Scientist: Which surface of the target does this nanobody cover?

Colleague: A patch on a bacterial SCP-2 sterol transfer family protein, where hydrophobic helix residues lie beside a largely polar loop and part of a strand.

Scientist: Here is the target: MIDQLFHDMEQQCDTTKVAKETSYYFSVDEARKTVFLSADGCRVVDGKATETADCVCKTSYTFLTRIWHEGYVPGVKDFLSGSIKSNNPAALQDLLKACGKI

And the starting nanobody: EVQLVESGGGLVQAGGSLRLSCVASGINISNSLIAWYRQPPGNERDWVATIYLSETEYADSVKGRFTVSRDNAKNTLYLQMNSLEPEDTATYYCWDQFEDIWGQGTLVTVSS

The predicted pose of the binder on its target:
């Protein structure tokens, strides 16, 4: 379930407009994924593949599926409730835009 | 280490104004969700206002009277409080969502 979502992320991202290489560390329930986004592609690695990710994102599989499969756009209320947490929400937006989800 | 330090509280008469500051260290406020909460005497903490990227949100009880803003160069969040009412009396806290860290609070007392 979670693995397939991140595999699909690798396949679906349009990286032709990526201006800056950005690293992401996702904590989704018990799963840990590192995503490297660059003009050359989106690459997902299991676990913590870098100590200094530009964006750390903590959420649940349920909330992530709302974004990824249902077109939900996270807003202030979702962060206030704790449904999603990030130290760099702007970079998270960039990833979602690259993958055509917002 | 993430730290948040509130200041600017004090005693003010109803109808008056105060500006609170929340100075952050250990995080970059321009990238963070940081919010103002308040705890009235004998009550639980209530959400007041949030700034997130370029968006602001306010609790209904303070809309039109309170304005949240930030100065990224000083890594500081502000709460401008106008038209204060005795019901605004509380200890005001800033909160960093990602680290789940609170400041020590600053007391605002609004007299009638």
């Amino acid at each position: 379930m979670i693995d397939q979502l991140f595999h699909d992320m690798e396949q679906q991202c349009d990286t032709t407009k990526v201006a800056k290489e950005t690293s992401y560390y996702f904590s989704v329930d018990e799963a840990r994924k590192t995503v490297f986004l660059s003009a050359d592609g989106c690459r997902v690695v299991d676990g913590k593949a870098t100590e200094t990710a530009d964006c750390v994102c903590k959420t649940s599989y349920t909330f992530l599926t709302r974004i990824w499969h249902e077109g939900y756009v996270p807003g202030v209320k979702d962060f206030l409730s704790g449904s999603i947490k990030s130290n760099n929400p702007a970079a998270l937006q960039d990833l979602l835009k690259a993958c055509g989800k917002i | 280490e993430v730290q948040l330090v509130e200041s600017g509280g004090g005693l003010v008469q109803a109808g008056g104004s105060l500006r609170l500051s929340c100075v952050a260290s250990g995080i970059n406020i321009s990238n963070s969700l940081i919010a103002w909460y308040r705890q009235p005497p004998g009550n639980e903490r209530d959400w007041v206002a949030t700034i997130y990227l370029s968006e602001t949100e306010y609790a209904d009880s303070v809309k039109g009277r309170f304005t949240v803003s930030r100065d990224n160069a000083k890594n500081t969040l502000y709460l401008q409080m106008n038209s204060l009412e005795p019901e605004d009396t509380a200890t005001y806290y800033c909160w960093d969502q990602f680290e789940d860290i609170w400041g020590q609070g600053t007391l605002v007392t609004v007299s009638s």

Colleague: Numbering is sequential along each chain, with no antibody scheme. Structures and outcomes are computed rather than measured, with every effect judged by comparing predicted interfaces.

Scientist: The first round puts T50W/Q97L into CDR2 and CDR3. What happens?

Colleague: The model finds binding far less likely and cannot place the nanobody reliably. Originally, binder Thr50 touches target Val76, and binder Gln97 hydrogen-bonds to the target backbone at Phe79 and Ile84. Leucine's side chain cannot make those bonds, and tryptophan may be too bulky, but neither effect is isolated.

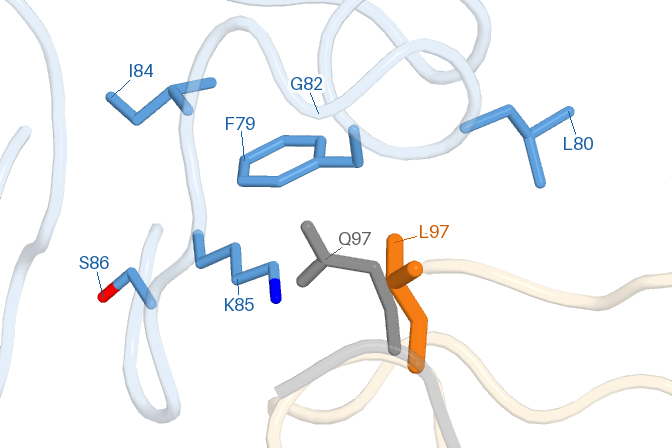
Q97L near target Phe79, Ile84 and Lys85, with the old side chain gray, the new one orange and target residues blue. Each close-up shows one of several predicted models, with close polar atoms joined by dashes; the text counts only contacts that most of the models share.

Scientist: From the start again, what about N31L/L33F/Y52M/Q97N?

Colleague: This is far more likely to bind, by the model, and becomes the current lead. In CDR1, Leu31 rests against target Asn88, which asparagine only grazed, and Phe33 extends from target Phe79 to Val76 and Leu80. In CDR2, Met52 keeps target Phe79 and Pro89 but gives up Val76.

The shorter Asn97 retains both backbone hydrogen bonds and adds one to target Ser86, while binder Asp100 gains a salt bridge with target Lys85. Fuller hydrophobic cover and a better-placed amide plausibly help, though no single mutation can take the credit.

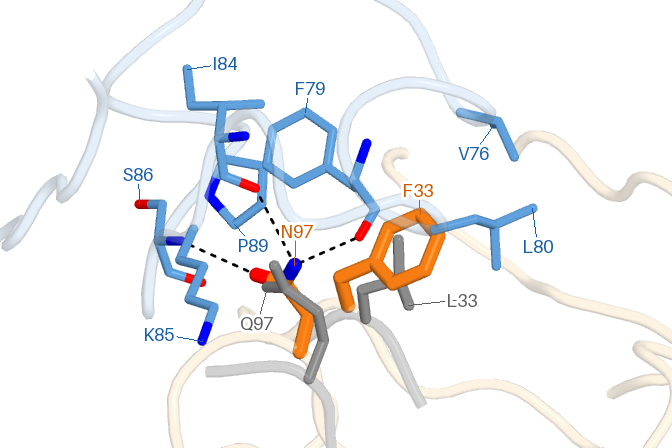
Q97N and L33F beside target Val76, Phe79, Leu80, Ile84 and Ser86.

Scientist: And adding S32Y/T50L?

Colleague: Predicted binding becomes much less likely, with no dependable pose. Binder Ser32 only brushes target Asn87, and binder Thr50 meets target Val76. Both replacements are larger, so crowding is possible.

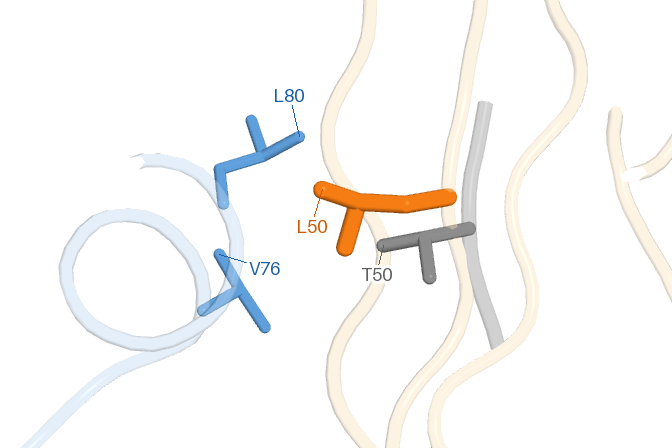
T50L near target Val76 and Leu80.

Scientist: How does F33V/L53F/W95Y/F98K fare?

Colleague: It is far less likely to bind, and the model settles on no clear arrangement. In the current lead, Phe33 covers the hydrophobic helix, Leu53 touches target Ala90, Trp95 meets target Leu80, and Phe98 lies against target Val56, Lys85 and their neighbours. Valine may leave a gap, and lysine may be repelled by the target's lysines.

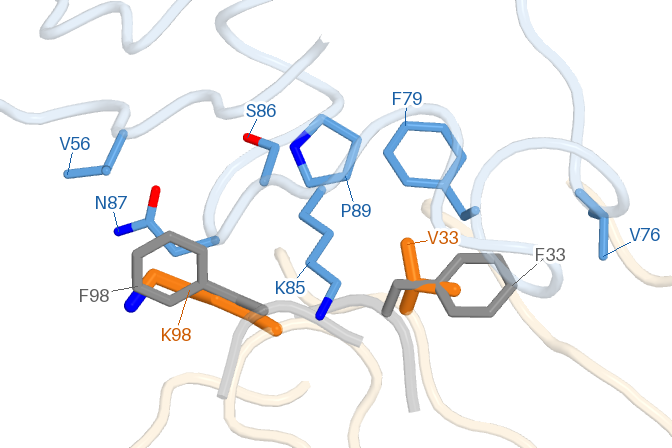
F98K and F33V with target Val56, Val76, Phe79 and Lys85.

Scientist: What does L53N do alone?

Colleague: It makes binding more likely in the model, and is carried forward. Binder Asn53 keeps leucine's contact with target Ala90 and adds a hydrogen bond to its backbone, suggesting that a small polar group suits this spot.

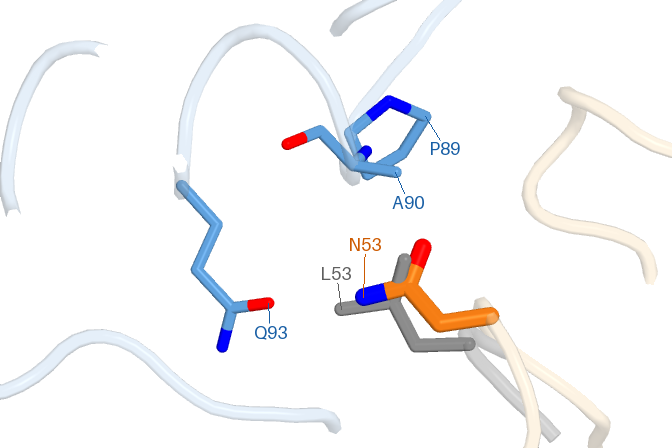
L53N beside target Pro89, Ala90 and Gln93.

Scientist: Next is F98L, in CDR3.

Colleague: The modelled chance of binding is about the same, so Phe98 stays. Leucine keeps target Val56 and Lys85 through Asn87, and also reaches Lys58, but binder Asn97 loses its bond to target Ile84.

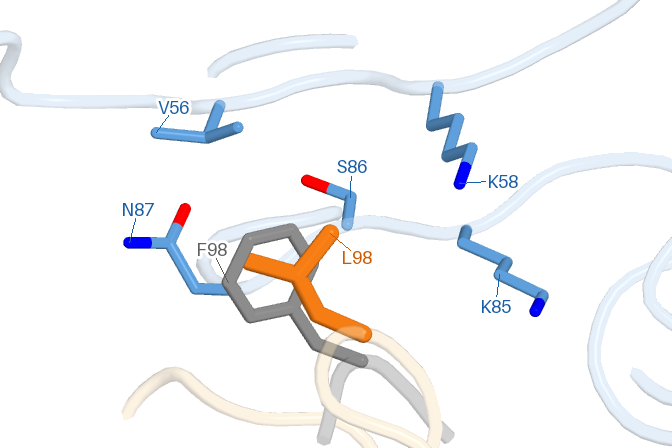
F98L among target Val56, Lys58 and Lys85 through Asn87.

Scientist: What about S32A/T50S?

Colleague: The model rates it more likely to bind, making it the current lead. Binder Ala32 skims target Asn87 and Pro89 just as serine did, while binder Ser50 touches target Val76 less than threonine did. These contacts don't explain the gain.

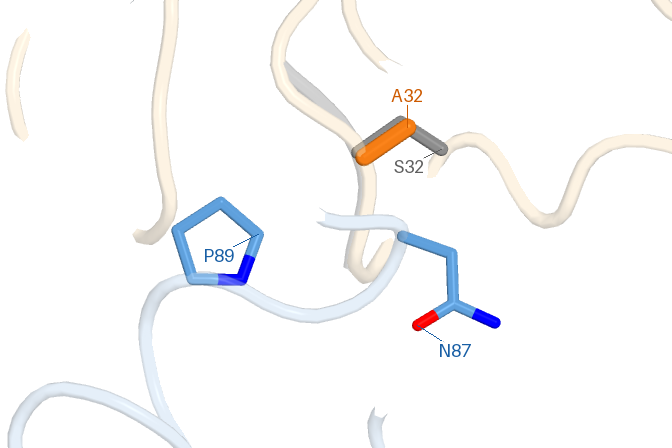
S32A near target Asn87 and Pro89.

Scientist: And F33Y/A35V, both in CDR1?

Colleague: Binding is predicted to be far less likely. Binder Val35 presses closer to target Leu80, but binder Tyr33 loses target Val76. Binder Asn97 also loses its bonds to target Ile84 and Ser86 and its contact with Lys85. The added hydroxyl or bulk may shift the nanobody away from that loop.

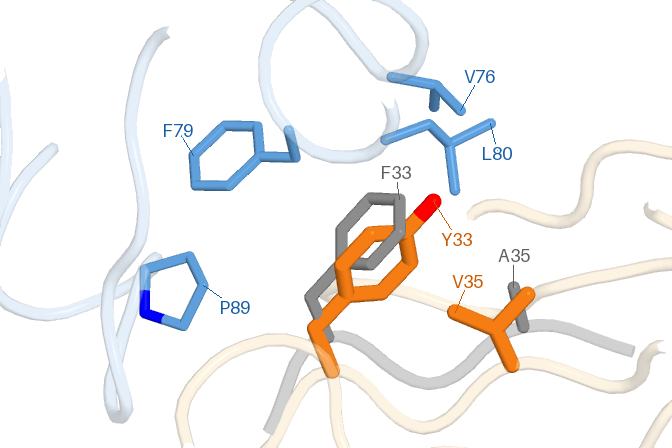
F33Y and A35V with target Val76, Phe79 and Leu80.

Scientist: What comes of L31F/A35S/N97S/D100A?

Colleague: A design far less likely to bind, by the model, with no trustworthy placement. The replaced residues include Leu31, against target Asn88, and Ala35, just reaching target Leu80. Binder Ala100 cannot form the salt bridge, and Ser97 is probably too short to match asparagine's backbone bonds, though their separate costs are unknown.

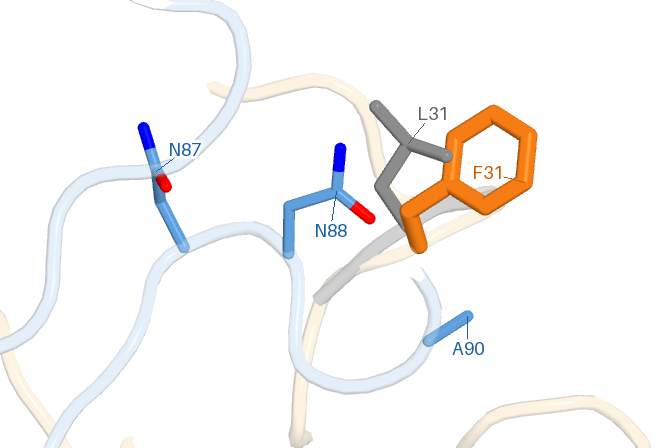
L31F, laid onto the earlier design's pose, near target Asn87, Asn88 and Ala90.

Scientist: How about N53V/F98L?

Colleague: The pair lowers the predicted likelihood of binding. Binder Val53 still touches target Ala90, but binder Leu98 misses target Lys58. The hydrogen bond to target Ile84 and the salt bridge to Lys85 both disappear.

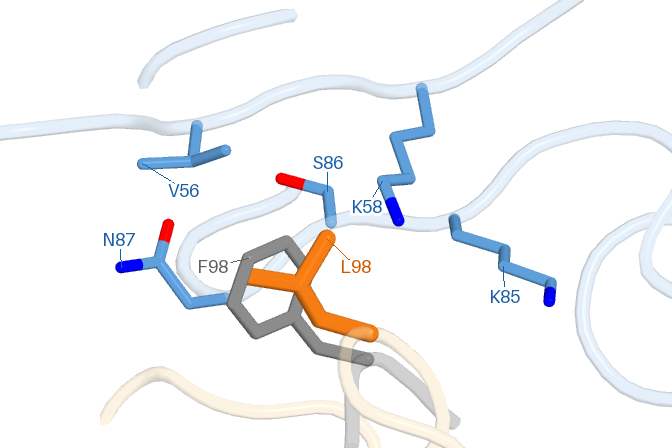
F98L beside target Val56, Lys58 and Lys85.

Scientist: And F98L alone, on the current lead?

Colleague: This time the model finds it less likely to bind. Leucine touches the same residues as phenylalanine, and binder Met52 and Asn53 gain contacts with target Val76 and Pro89, respectively. Yet the bond to target Ile84 goes and, unlike in round six, so does the salt bridge, which may explain the difference.

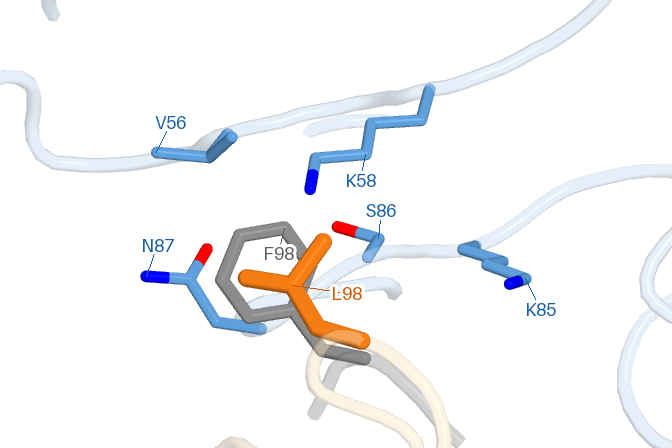
F98L with target Val56, Lys58, Ser86 and Asn87.

Scientist: What does N97I do?

Colleague: It leaves binding far less likely, with no convincing modelled complex. Isoleucine is similar in size but branches near the backbone and has no amide to bond with target Phe79, Ile84 and Ser86. This single mutation suggests those bonds anchor the interface.

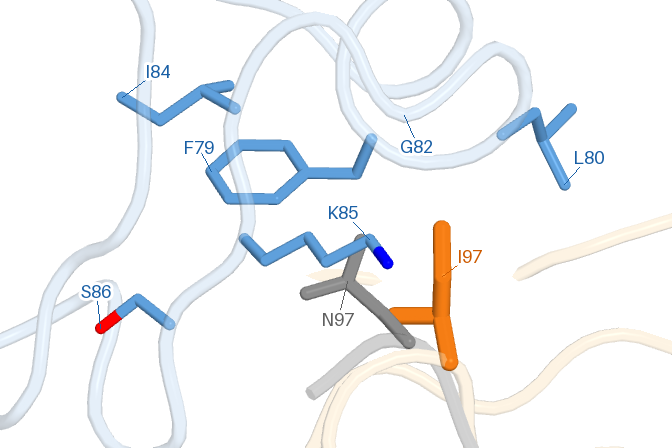
N97I near target Phe79, Ile84 and Ser86.

Scientist: And F98I?

Colleague: Less likely to bind, the model says. Isoleucine keeps the ring's partners, and binder Glu99 gains a salt bridge with target Lys58. However, the bond to target Ile84 and the bridge to Lys85 are lost. The ring may help hold neighbouring CDR3 residues in position.

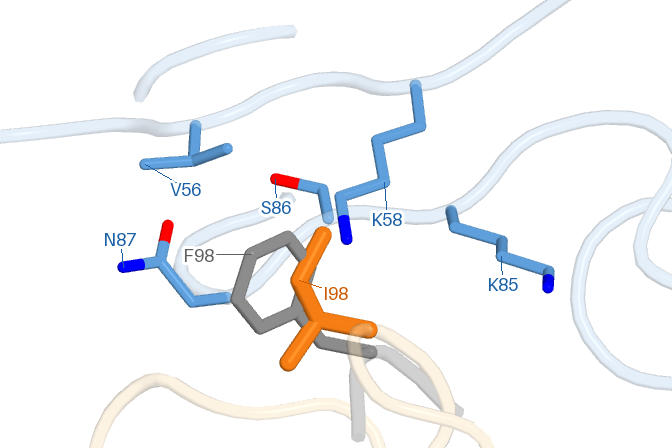
F98I among target Val56, Lys58 and Lys85.

Scientist: Back in CDR1, what about A32M?

Colleague: The predicted chance of binding falls. Methionine sits against target Asn87, which alanine hardly reaches, so the contacts offer no clear cause. A long hydrophobic chain may fit poorly beside this polar loop.

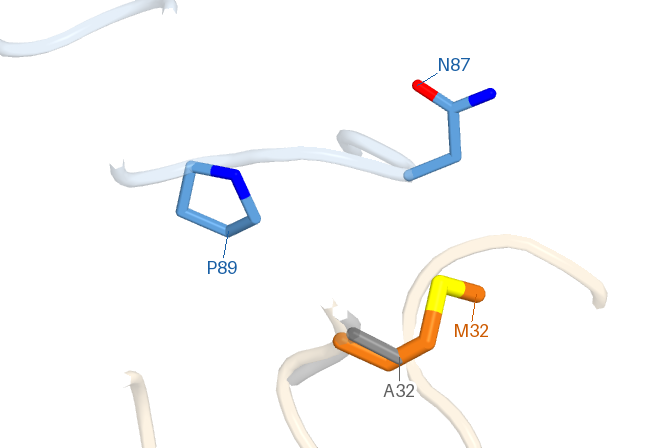
A32M beside target Asn87 and Pro89.

Scientist: How does F98L/D100T turn out?

Colleague: By the model, it is less likely to bind. Binder Thr100 replaces the salt bridge to target Lys85 with a hydrogen bond, giving up the charge pairing. Binder Leu98 loses target Lys58, and the bond to target Ile84 goes too. Since F98L alone also hurts this lead, threonine's share is unclear.

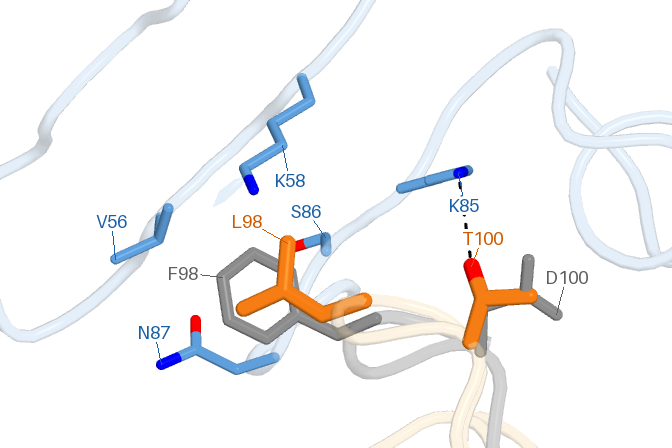
F98L and D100T with target Val56, Lys58 and Lys85.

Scientist: And N97W/F98V?

Colleague: Binding becomes far less likely in the prediction, and the pose is uncertain. Bulky tryptophan probably cannot reproduce asparagine's bonds to the target backbone, while valine offers less surface than phenylalanine to target Val56 and Lys58.

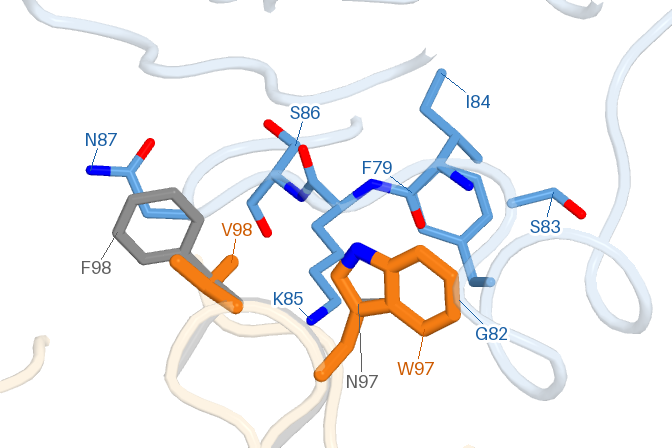
N97W and F98V, laid onto the earlier design's pose, near target Phe79 and Ile84 through Asn87.

Scientist: Which design is best overall?

Colleague: The one from round seven, carrying N31L/S32A/L33F/T50S/Y52M/L53N/Q97N. Its interface is confidently predicted, and the model finds it far more likely to bind than the start.

Its sequence is: EVQLVESGGGLVQAGGSLRLSCVASGINISLAFIAWYRQPPGNERDWVASIMNSETEYADSVKGRFTVSRDNAKNTLYLQMNSLEPEDTATYYCWDNFEDIWGQGTLVTVSS

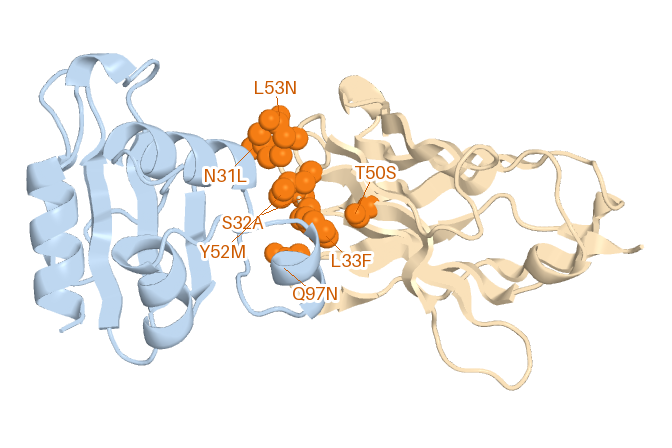
The final complex, with the target pale blue, the binder pale orange and side chains that differ from the start as orange spheres.

Scientist: So what does this target want from a binder?

Colleague: The predictions favor a short amide, Asn97, bonding to the target backbone at Phe79, Ile84 and Ser86. Beside it, they favor aromatic Phe98 across the target's strand and loop, and acidic Asp100 opposite target Lys85. Hydrophobic binder residues Phe33, Trp47, Met52 and Trp95 together cover target Val76, Phe79, Leu80 and Pro89. Binder Leu31 meets target Asn88, and polar Asn53 is preferred to leucine by target Ala90, although its hydrogen bond is absent from the final model.

The predictions argue for keeping binder positions 32 and 50 small, and against a hydrophobic residue at 97 or an aliphatic one at 98. The evidence for positions 31, 33, 50, 52, 95 and 100 comes only from combined mutations. Extra contacts elsewhere bring no predicted benefit when the bonds to the target's loop are lost.